The target is a bacterial HxlR family transcriptional regulator, with this sequence: MVVLDLLGRRTTLRILWELRGEPLTFRALQEACETNARLLNTRLAELKASGLVEHGEGGYCMTAEGRRLEAALQPLLGWAKQWAKRDPDGFDAADREQSGQER

The starting antibody Fv, with its heavy chain (HC) and light chain (LC) each numbered sequentially: VH: QVQLQESGPGLVKPSETLSLTCTVSGGSIKGYSWSWVRQPPGKGLEWIGYIDSSGNTNYNPSLKSRLTISVDMSKSQFSLTLSSATAADTAVYYCARMWQKRPSLGFSYWGQGTLVTVSS VL: DIVMTQSPLSLPVTPGEPASISCRSSQSLLHSNGLNYLAWYLQKPGQSPQLLIYLALLRYSGVPDRFSGSGSGTDFTLKISRVEAEDVGVYYCMQLLQLPYTFGQGTRLEIK

Modelled complex:
Amino acid sequence: MVVLDLLGRRTTLRILWELRGEPLTFRALQEACETNARLLNTRLAELKASGLVEHGEGGYCMTAEGRRLEAALQPLLGWAKQWAKRDPDGFDAADREQSGQER
Amino acid sequence: QVQLQESGPGLVKPSETLSLTCTVSGGSIKGYSWSWVRQPPGKGLEWIGYIDSSGNTNYNPSLKSRLTISVDMSKSQFSLTLSSATAADTAVYYCARMWQKRPSLGFSYWGQGTLVTVSS
Amino acid sequence: DIVMTQSPLSLPVTPGEPASISCRSSQSLLHSNGLNYLAWYLQKPGQSPQLLIYLALLRYSGVPDRFSGSGSGTDFTLKISRVEAEDVGVYYCMQLLQLPYTFGQGTRLEIK
Repeated sequence: MVVLDLLGRRTTLRILWELRGEPLTFRALQEACETNARLLNTRLAELKASGLVEHGEGGYCMTAEGRRLEAALQPLLGWAKQWAKRDPDGFDAADREQSGQER
Repeated sequence: QVQLQESGPGLVKPSETLSLTCTVSGGSIKGYSWSWVRQPPGKGLEWIGYIDSSGNTNYNPSLKSRLTISVDMSKSQFSLTLSSATAADTAVYYCARMWQKRPSLGFSYWGQGTLVTVSS
Repeated sequence: DIVMTQSPLSLPVTPGEPASISCRSSQSLLHSNGLNYLAWYLQKPGQSPQLLIYLALLRYSGVPDRFSGSGSGTDFTLKISRVEAEDVGVYYCMQLLQLPYTFGQGTRLEIK
């Protein structure tokens, strides 16, 4: 409910994705997310207020709660990788994978 | 791309001081915590100690009385000395960057390692 | 000190088959923040260790999704769904909950 509203805002998921690694400065995060400074500042304020992101030594990073969210999202990443590998035209012909057509 | 490289003498005589330097390139040394880890030949890994971004050190109690870790920000280097070396200190020595702070998530970048032999 | 115990210590596998490595800690690695501070590394022959898994569950950047971590508290597992030739090496678990940081004794994964 509340988390879905937050995650559904433009750039929010991209910010969390880029912060999975080492801390990033505002400028580095802005470049990685390919966004403008005003939008990034707004999203970071929201993520900080939600307890998911913090600004510390070295830059922005996820909090412990943010890392729990990252763990909850990891299965989604696995699904997304498999989804991205599928033949877009073949999705409506789902039986093609089981029929042994081309595999 | 951050790279770490250990350097120092490969042979140390018993009772002398083992001394190593880790040079960091392709990234900043400031703002991170840095560890030393060693691996005796054919054995497992042993954490030696780290130095944090404020210059504070934390040492493995098994080595603490002989151990000093320091940093030289101007040279992008951090160093290890282990006094009163014995044959038990023969190992491959690695330097590593610690990923995030307290508690750490793991060691994300490692040097190639350098063998130090303590022998007469 | 927290003692980390791995099993098995030697793990011969056939390429394409799954592999599973256990790691047990003498004390819980579960922090009051709800996270388990356990990492897994692979040391390939002649190389430095490389980070595979952090917080018991999460794959480090660039690690193939055939690697997965599970467990909580004192009992942790690393699984490889389909072993490949490049997976050969020694696997170490490491606790980062309290100082001194400690490693398991290692599991040598070999191709049959």

All structures and binding effects here come from computation, and none has been measured.

HC Trp99 in CDR-H3 grazes target Glu22. In CDR-L1, LC Gly34 grazes target Arg68, and LC Leu35 rests on the helical Ala64, Arg67 and Arg68. Do HC W99H, LC G34Q and LC L35Q improve predicted binding?

Result: No, the variant is predicted to bind worse and cannot be placed reliably. Polar glutamine may suit the patch under LC Leu35 poorly, though any of the replacements could be responsible.

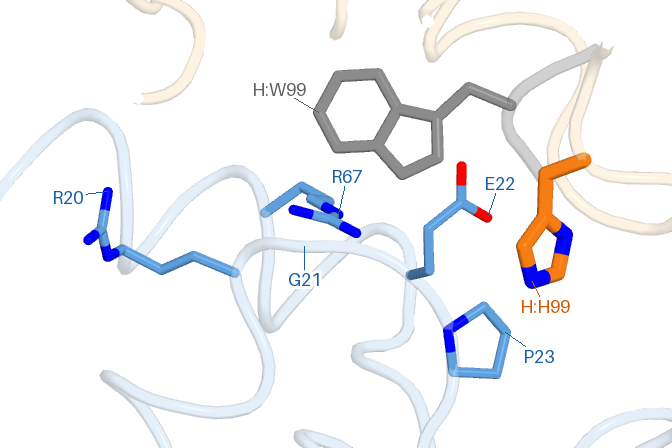
HC W99H overlaid on the earlier pose near target Glu22 and Pro23, with the old side chain gray, the new one orange and target residues blue. The close-ups each come from a single predicted structure, whose polar contacts are dashed; the text follows the consensus of the predictions, so the two can differ.

HC Ser53 in CDR-H2 skims target Glu57, HC Arg97 in CDR-H3 forms a salt bridge with target Glu22, and LC Leu55 in CDR-L2 lies against target Arg67. Do HC S53R, HC R97N and LC L55K weaken or strengthen modelled binding?

Result: They weaken it, leaving the pose uncertain. Neutral asparagine cannot keep the salt bridge, and lysine may be repelled by target Arg67.

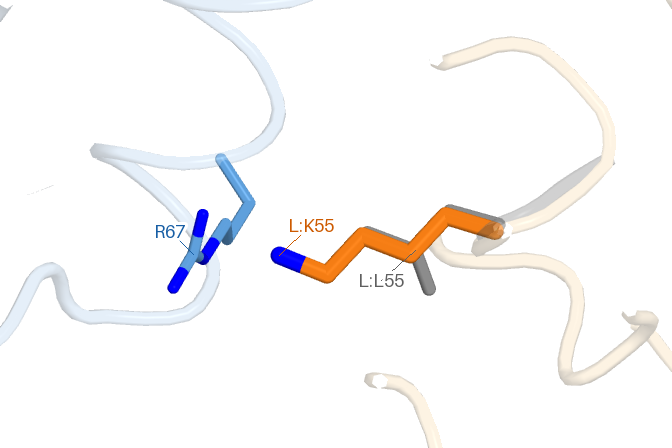
LC L55K overlaid on the earlier pose beside target Arg67.

HC Ser33 in CDR-H1 and HC Arg102 in CDR-H3 have no lasting contact with the target. Could HC S33H and HC R102E boost predicted affinity?

Result: Yes, they likely do, and this variant becomes the working design. HC His33 makes no stable contact, and HC Glu102 only brushes target Glu54, so the contacts do not explain the gain.

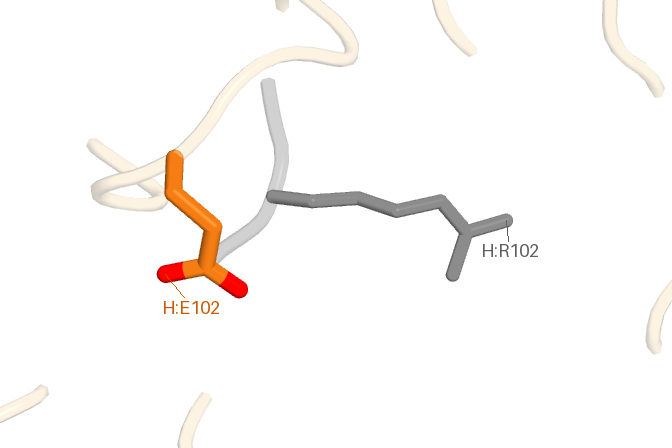
HC R102E, with no target residue close enough to be drawn.

The backbone of HC Gly31 in CDR-H1 hydrogen-bonds to target Glu57. In CDR-L2, the backbone of LC Leu57 bonds to target Gln74, while LC Leu58 covers the helical Glu70 and Ala71. Do HC G31N, LC L57K and LC L58K make the antibody bind better in the model?

Result: No, predicted binding is far worse, and no dependable pose emerges. Despite the nearby target Glu70, this stretch of helix may need leucine's nonpolar surface more than a positive charge.

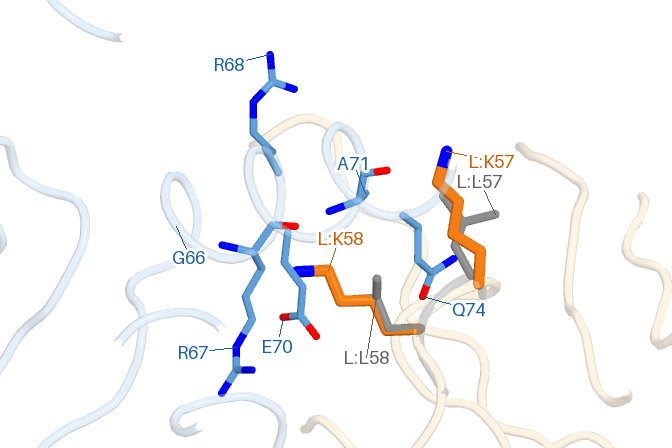
LC L57K and L58K overlaid on the earlier pose near target Glu70, Ala71 and Gln74.

HC Gly31 has its backbone bond to target Glu57, and HC Pro103 in CDR-H3 sits against target Ala64 and Arg67. Do HC G31A and HC P103S weaken or strengthen predicted binding?

Result: They strengthen it, and both join the working design. HC Ala31 now packs against target Glu57. HC Ser103 hydrogen-bonds to the backbone of target Met62, nestles against Thr63 and Arg67, and bonds to Arg67 through its own backbone. HC Tyr109 gains contact with target Glu22, while HC Leu105 leaves target Arg67. Serine's small hydroxyl group plausibly helps by reaching a backbone partner that proline cannot bond to.

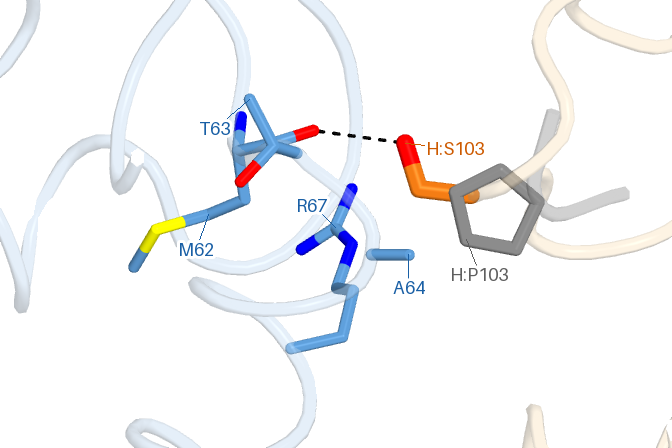
HC P103S beside target Met62, Thr63, Ala64 and Arg67.

HC Ser103 bonds to target Met62 and Arg67, LC Leu35 covers target Ala64, Arg67 and Arg68, and LC Tyr60 in CDR-L2 makes no regular contact. Could HC S103G, LC L35A and LC Y60F raise the computed affinity?

Result: No, they likely reduce it greatly, and the model cannot settle on a pose. Trimming HC Ser103 and LC Leu35 probably removes both a hydrogen bond and nonpolar packing around target Arg67.

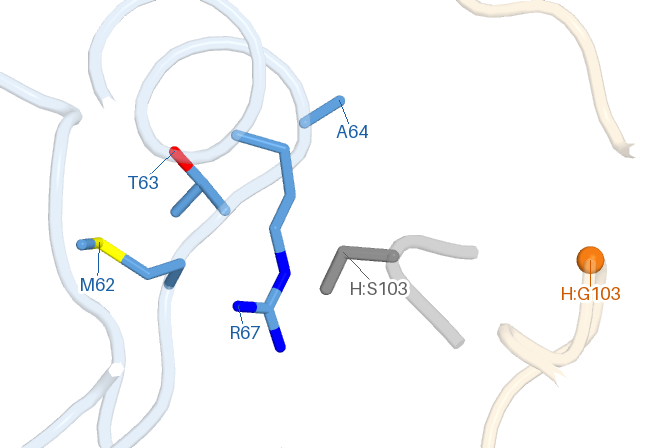
HC S103G overlaid on the earlier pose near target Met62 and Arg67.

In the working design, HC Glu102 leans on target Ala64, next to HC Ser103 and its bonds to target Met62 and Arg67. Do HC E102Y and HC S103P improve modelled binding?

Result: No, it gets worse. HC Tyr102 still meets target Ala64, but HC Pro103 only skims Met62 and Arg67, and LC Tyr54 loses its packing on target Arg67. Proline has neither a hydroxyl nor a backbone NH, so lost hydrogen bonds are a likely cause.

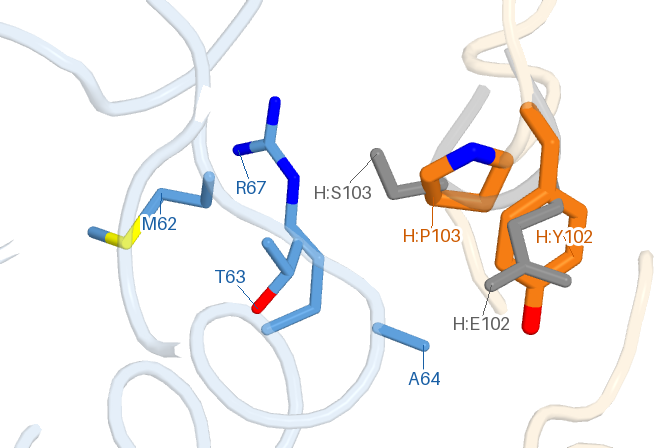
HC E102Y and S103P near target Met62, Ala64 and Arg67.

HC Ser108 in CDR-H3 touches and hydrogen-bonds to target Glu22. LC Arg59 in CDR-L2 lies against target Gln74 and bonds to it through the backbone. Do HC S108D and LC R59K weaken or strengthen expected binding?

Result: They weaken it sharply in the prediction. Neither new residue holds a contact, and HC Ala31, HC Tyr109 and LC Tyr54 lose packing too. A new salt bridge from LC Asp65 to target Lys81 does not compensate. Repulsion between the aspartate and target Glu22 may contribute.

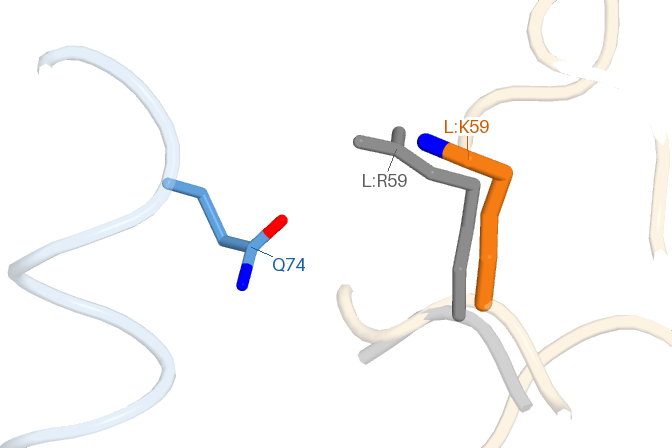
LC R59K beside target Gln74.

LC Tyr54, in the framework, rests on target Arg67 and hydrogen-bonds to Glu70. LC Leu57 bonds through its backbone to target Gln74, and LC Ser61 in CDR-L2 has no stable contact. Could LC Y54P, L57S and S61K boost predicted affinity?

Result: Yes, they likely do, and all three are carried forward. LC Pro54 gives up the tyrosine's contacts, LC Ser57 keeps the backbone bond, and LC Lys61 grazes target Arg20. HC Leu105 returns to target Arg67 and LC Asp65 pairs with target Lys81, although LC Arg59 stops packing on target Gln74. The gain may come from the interface settling differently as a whole.

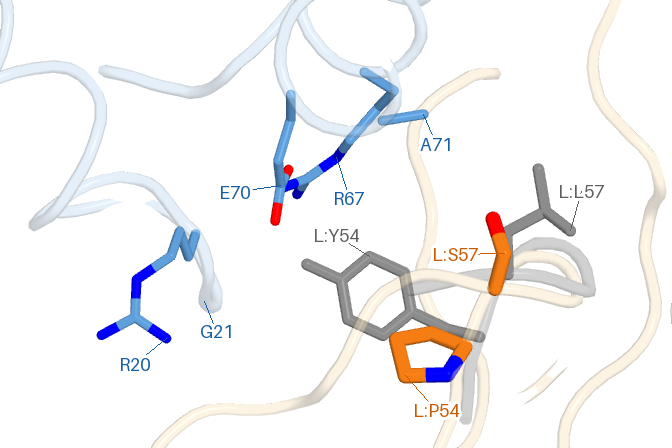
LC Y54P and L57S near target Arg67, Glu70 and Ala71.

HC Ala31 touches target Glu57, HC Ser103 bonds to target Met62 and Arg67, and LC Ser57 has its backbone bond to target Gln74. Do HC A31K, HC S103W and LC S57R give better predicted binding?

Result: No, it is much worse. HC Lys31 and LC Arg57 keep the old contacts, and HC Lys101 gains a salt bridge with target Glu54, but LC Asn33 leaves target Ala64. HC Trp103 covers target Thr63, Ala64 and Arg67 without either hydrogen bond, suggesting that bulk is a poor substitute for them.

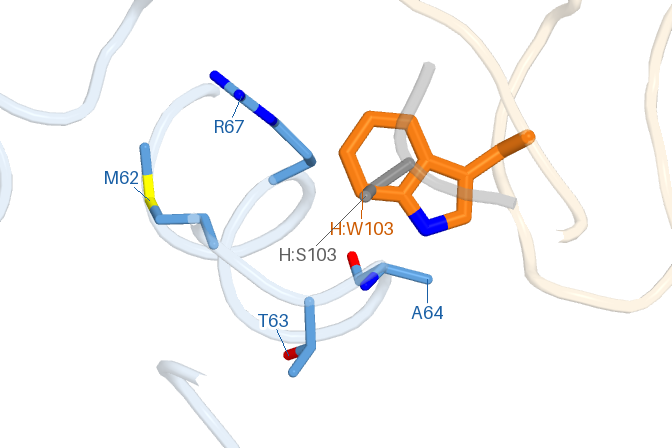
HC S103W near target Met62, Thr63, Ala64 and Arg67, with the earlier antibody overlaid on the new pose.

HC Arg97 pairs with target Glu22, HC Ser103 bonds to target Met62 and Arg67, and LC Tyr60 now brushes target Arg20 and Gly21. Do HC R97S, HC S103E and LC Y60S weaken or strengthen computed binding?

Result: They weaken it. Neither new serine holds a contact. HC Glu103 packs against target Thr63 and Ala64 but sits near the like charge of target Glu54. That repulsion and the missing salt bridge and hydrogen bonds probably outweigh a new bond from LC Lys61 to the backbone of target Glu18.

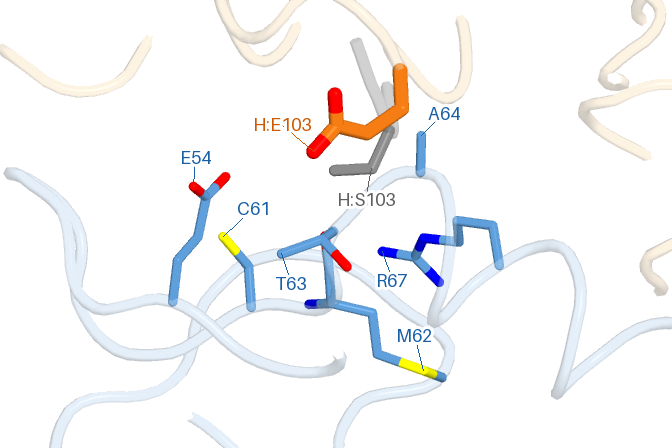
HC S103E near target Glu54, Thr63 and Ala64.

HC Trp99 now rests on target Pro23. LC Leu35 covers target Ala64, Arg67 and Arg68, and LC Leu58 covers target Arg67, Glu70 and Ala71. Could HC W99Y, LC L35Y and LC L58T lift the modelled affinity?

Result: No, they likely cut it steeply, and no trustworthy pose is found. Tyrosine may be too large for LC position 35, and threonine too short and polar for LC position 58.

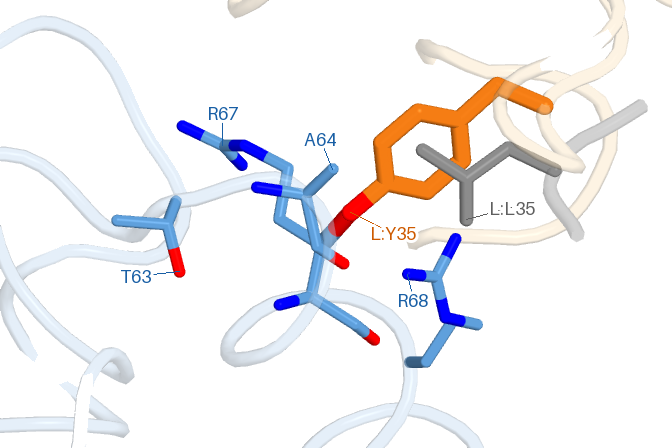
LC L35Y beside target Ala64, Arg67 and Arg68.

HC Arg97 makes its salt bridge with target Glu22, HC Lys101 in CDR-H3 skims target Glu54, and LC Asn33 in CDR-L1 sits on target Ala64. Do HC R97K, HC K101H and LC N33W improve predicted binding?

Result: No, it is far worse, with the antibody's placement left in doubt. Lysine keeps the charge but may not reproduce arginine's reach and geometry, and tryptophan may crowd the target helix.

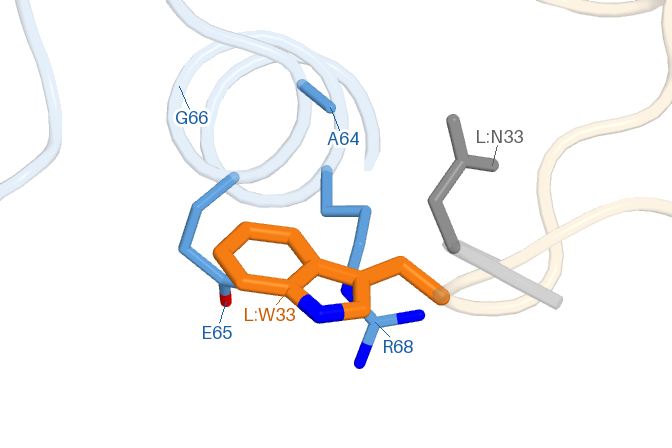
LC N33W overlaid on the earlier pose near target Ala64 and Arg68.

In CDR-H3, HC Lys101 skims target Glu54, HC Ser108 touches and hydrogen-bonds to target Glu22, and HC Tyr109 only grazes that same glutamate. Do HC K101G, S108I and Y109L weaken or strengthen modelled binding?

Result: They strengthen it, and the variant becomes the working design. HC Gly101 and HC Leu109 make no lasting contact, while HC Ile108 and, newly, HC Tyr32 pack against target Glu22. The serine's hydrogen bond thus appears dispensable. Covering the glutamate's carbon chain may serve better, and would avoid the repulsion expected from aspartate.

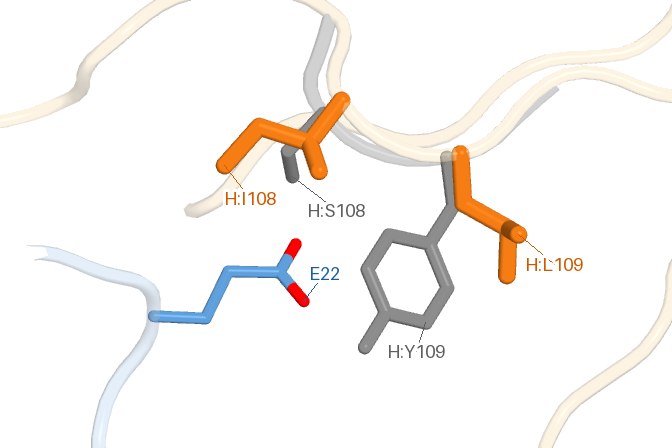
HC S108I and Y109L beside target Glu22.

HC Glu102 now both rests on target Ala64 and hydrogen-bonds to its backbone, and LC Ser57 bonds through its own backbone to target Gln74. Could HC E102D and LC S57G boost predicted affinity?

Result: No, they likely reduce it. LC Gly57 keeps the backbone bond, but HC Asp102 loses hold of the target. Aspartate, one carbon shorter than glutamate, probably cannot reach target Ala64.

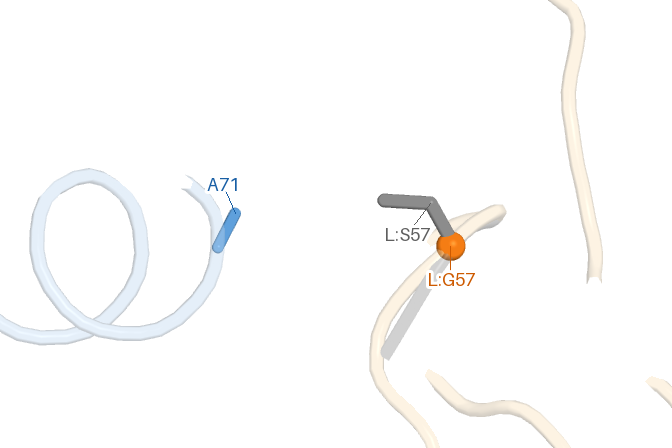
LC S57G near target Ala71.

HC Leu105 in CDR-H3 lies against target Gly21 and Arg67, LC Gly34 grazes target Arg68, and LC Leu58 covers target Glu70 and Ala71. Do HC L105M, LC G34F and LC L58I make the antibody bind better in the model?

Result: No, predicted binding is much worse. HC Met105 keeps the leucine's contacts, LC Phe34 packs on target Arg68, LC Ile58 adds target Arg67, and HC Ile108 reaches target Gly21. HC Glu102 loses its packing on target Ala64, but the contacts hardly account for so large a drop.

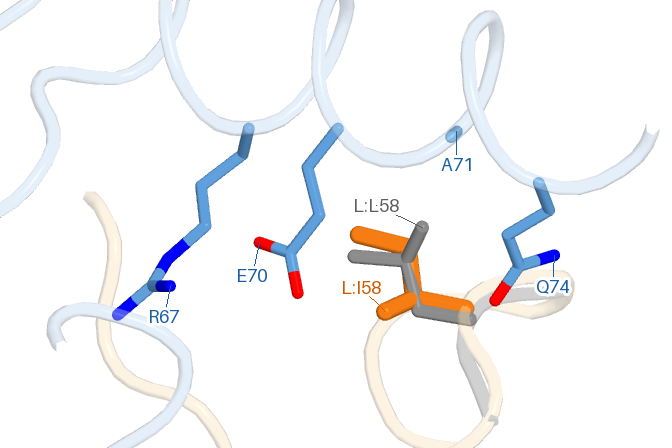
LC L58I near target Arg67, Glu70, Ala71 and Gln74.

The best design overall carries HC G31A, S33H, K101G, R102E, P103S, S108I and Y109L, together with LC Y54P, L57S and S61K. It is predicted to bind far better than the starting antibody, with moderate confidence in the interface.

Its sequence is: VH: QVQLQESGPGLVKPSETLSLTCTVSGGSIKAYHWSWVRQPPGKGLEWIGYIDSSGNTNYNPSLKSRLTISVDMSKSQFSLTLSSATAADTAVYYCARMWQGESSLGFILWGQGTLVTVSS VL: DIVMTQSPLSLPVTPGEPASISCRSSQSLLHSNGLNYLAWYLQKPGQSPQLLIPLASLRYKGVPDRFSGSGSGTDFTLKISRVEAEDVGVYYCMQLLQLPYTFGQGTRLEIK

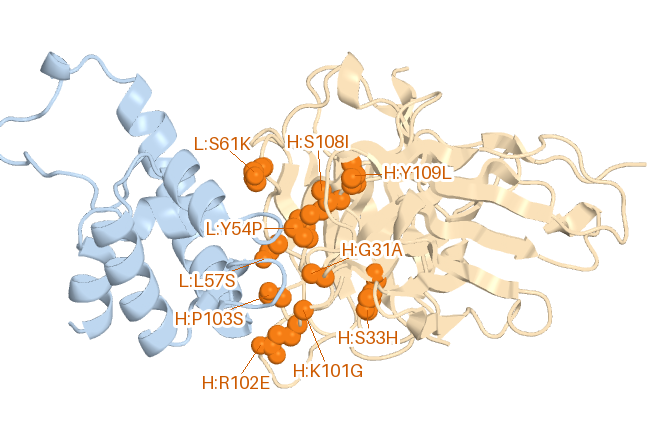
The final complex, with the target pale blue, the antibody pale orange and side chains that differ from the start shown as orange spheres.

Because the replacements come in groups, each preference is an inference. Along the target helix from Ala64 to Ala71, the predictions favor leucines at LC 35, 55 and 58 and HC 105, with a modest side chain such as asparagine at LC 33. At target Met62 to Ala64, they favor side chains that can hydrogen-bond to the backbone: a small serine at HC 103 and a longer glutamate at HC 102.

At the target loop containing Glu22, they favor arginine at HC 97 for the salt bridge, flanked by packing from HC Tyr32 and HC Ile108, with HC Trp99 on target Pro23 and Cys61. Toward the edges, HC Lys30 and the small HC Ala31 meet target Glu57, the backbones of LC Ser57 and LC Arg59 hold target Gln74, LC Lys61 rests on target Arg20, and LC Asp65 pairs with target Lys81.

The predictions disfavor variants that give up HC Arg97, HC Ser103, LC Leu35 or LC Leu58, even for a similar residue. They also disfavor those that place acids near target Glu22 or Glu54 through HC 108 or 103, long basic side chains at LC 57, or large aromatic rings at LC 33 to 35, even where this adds contact.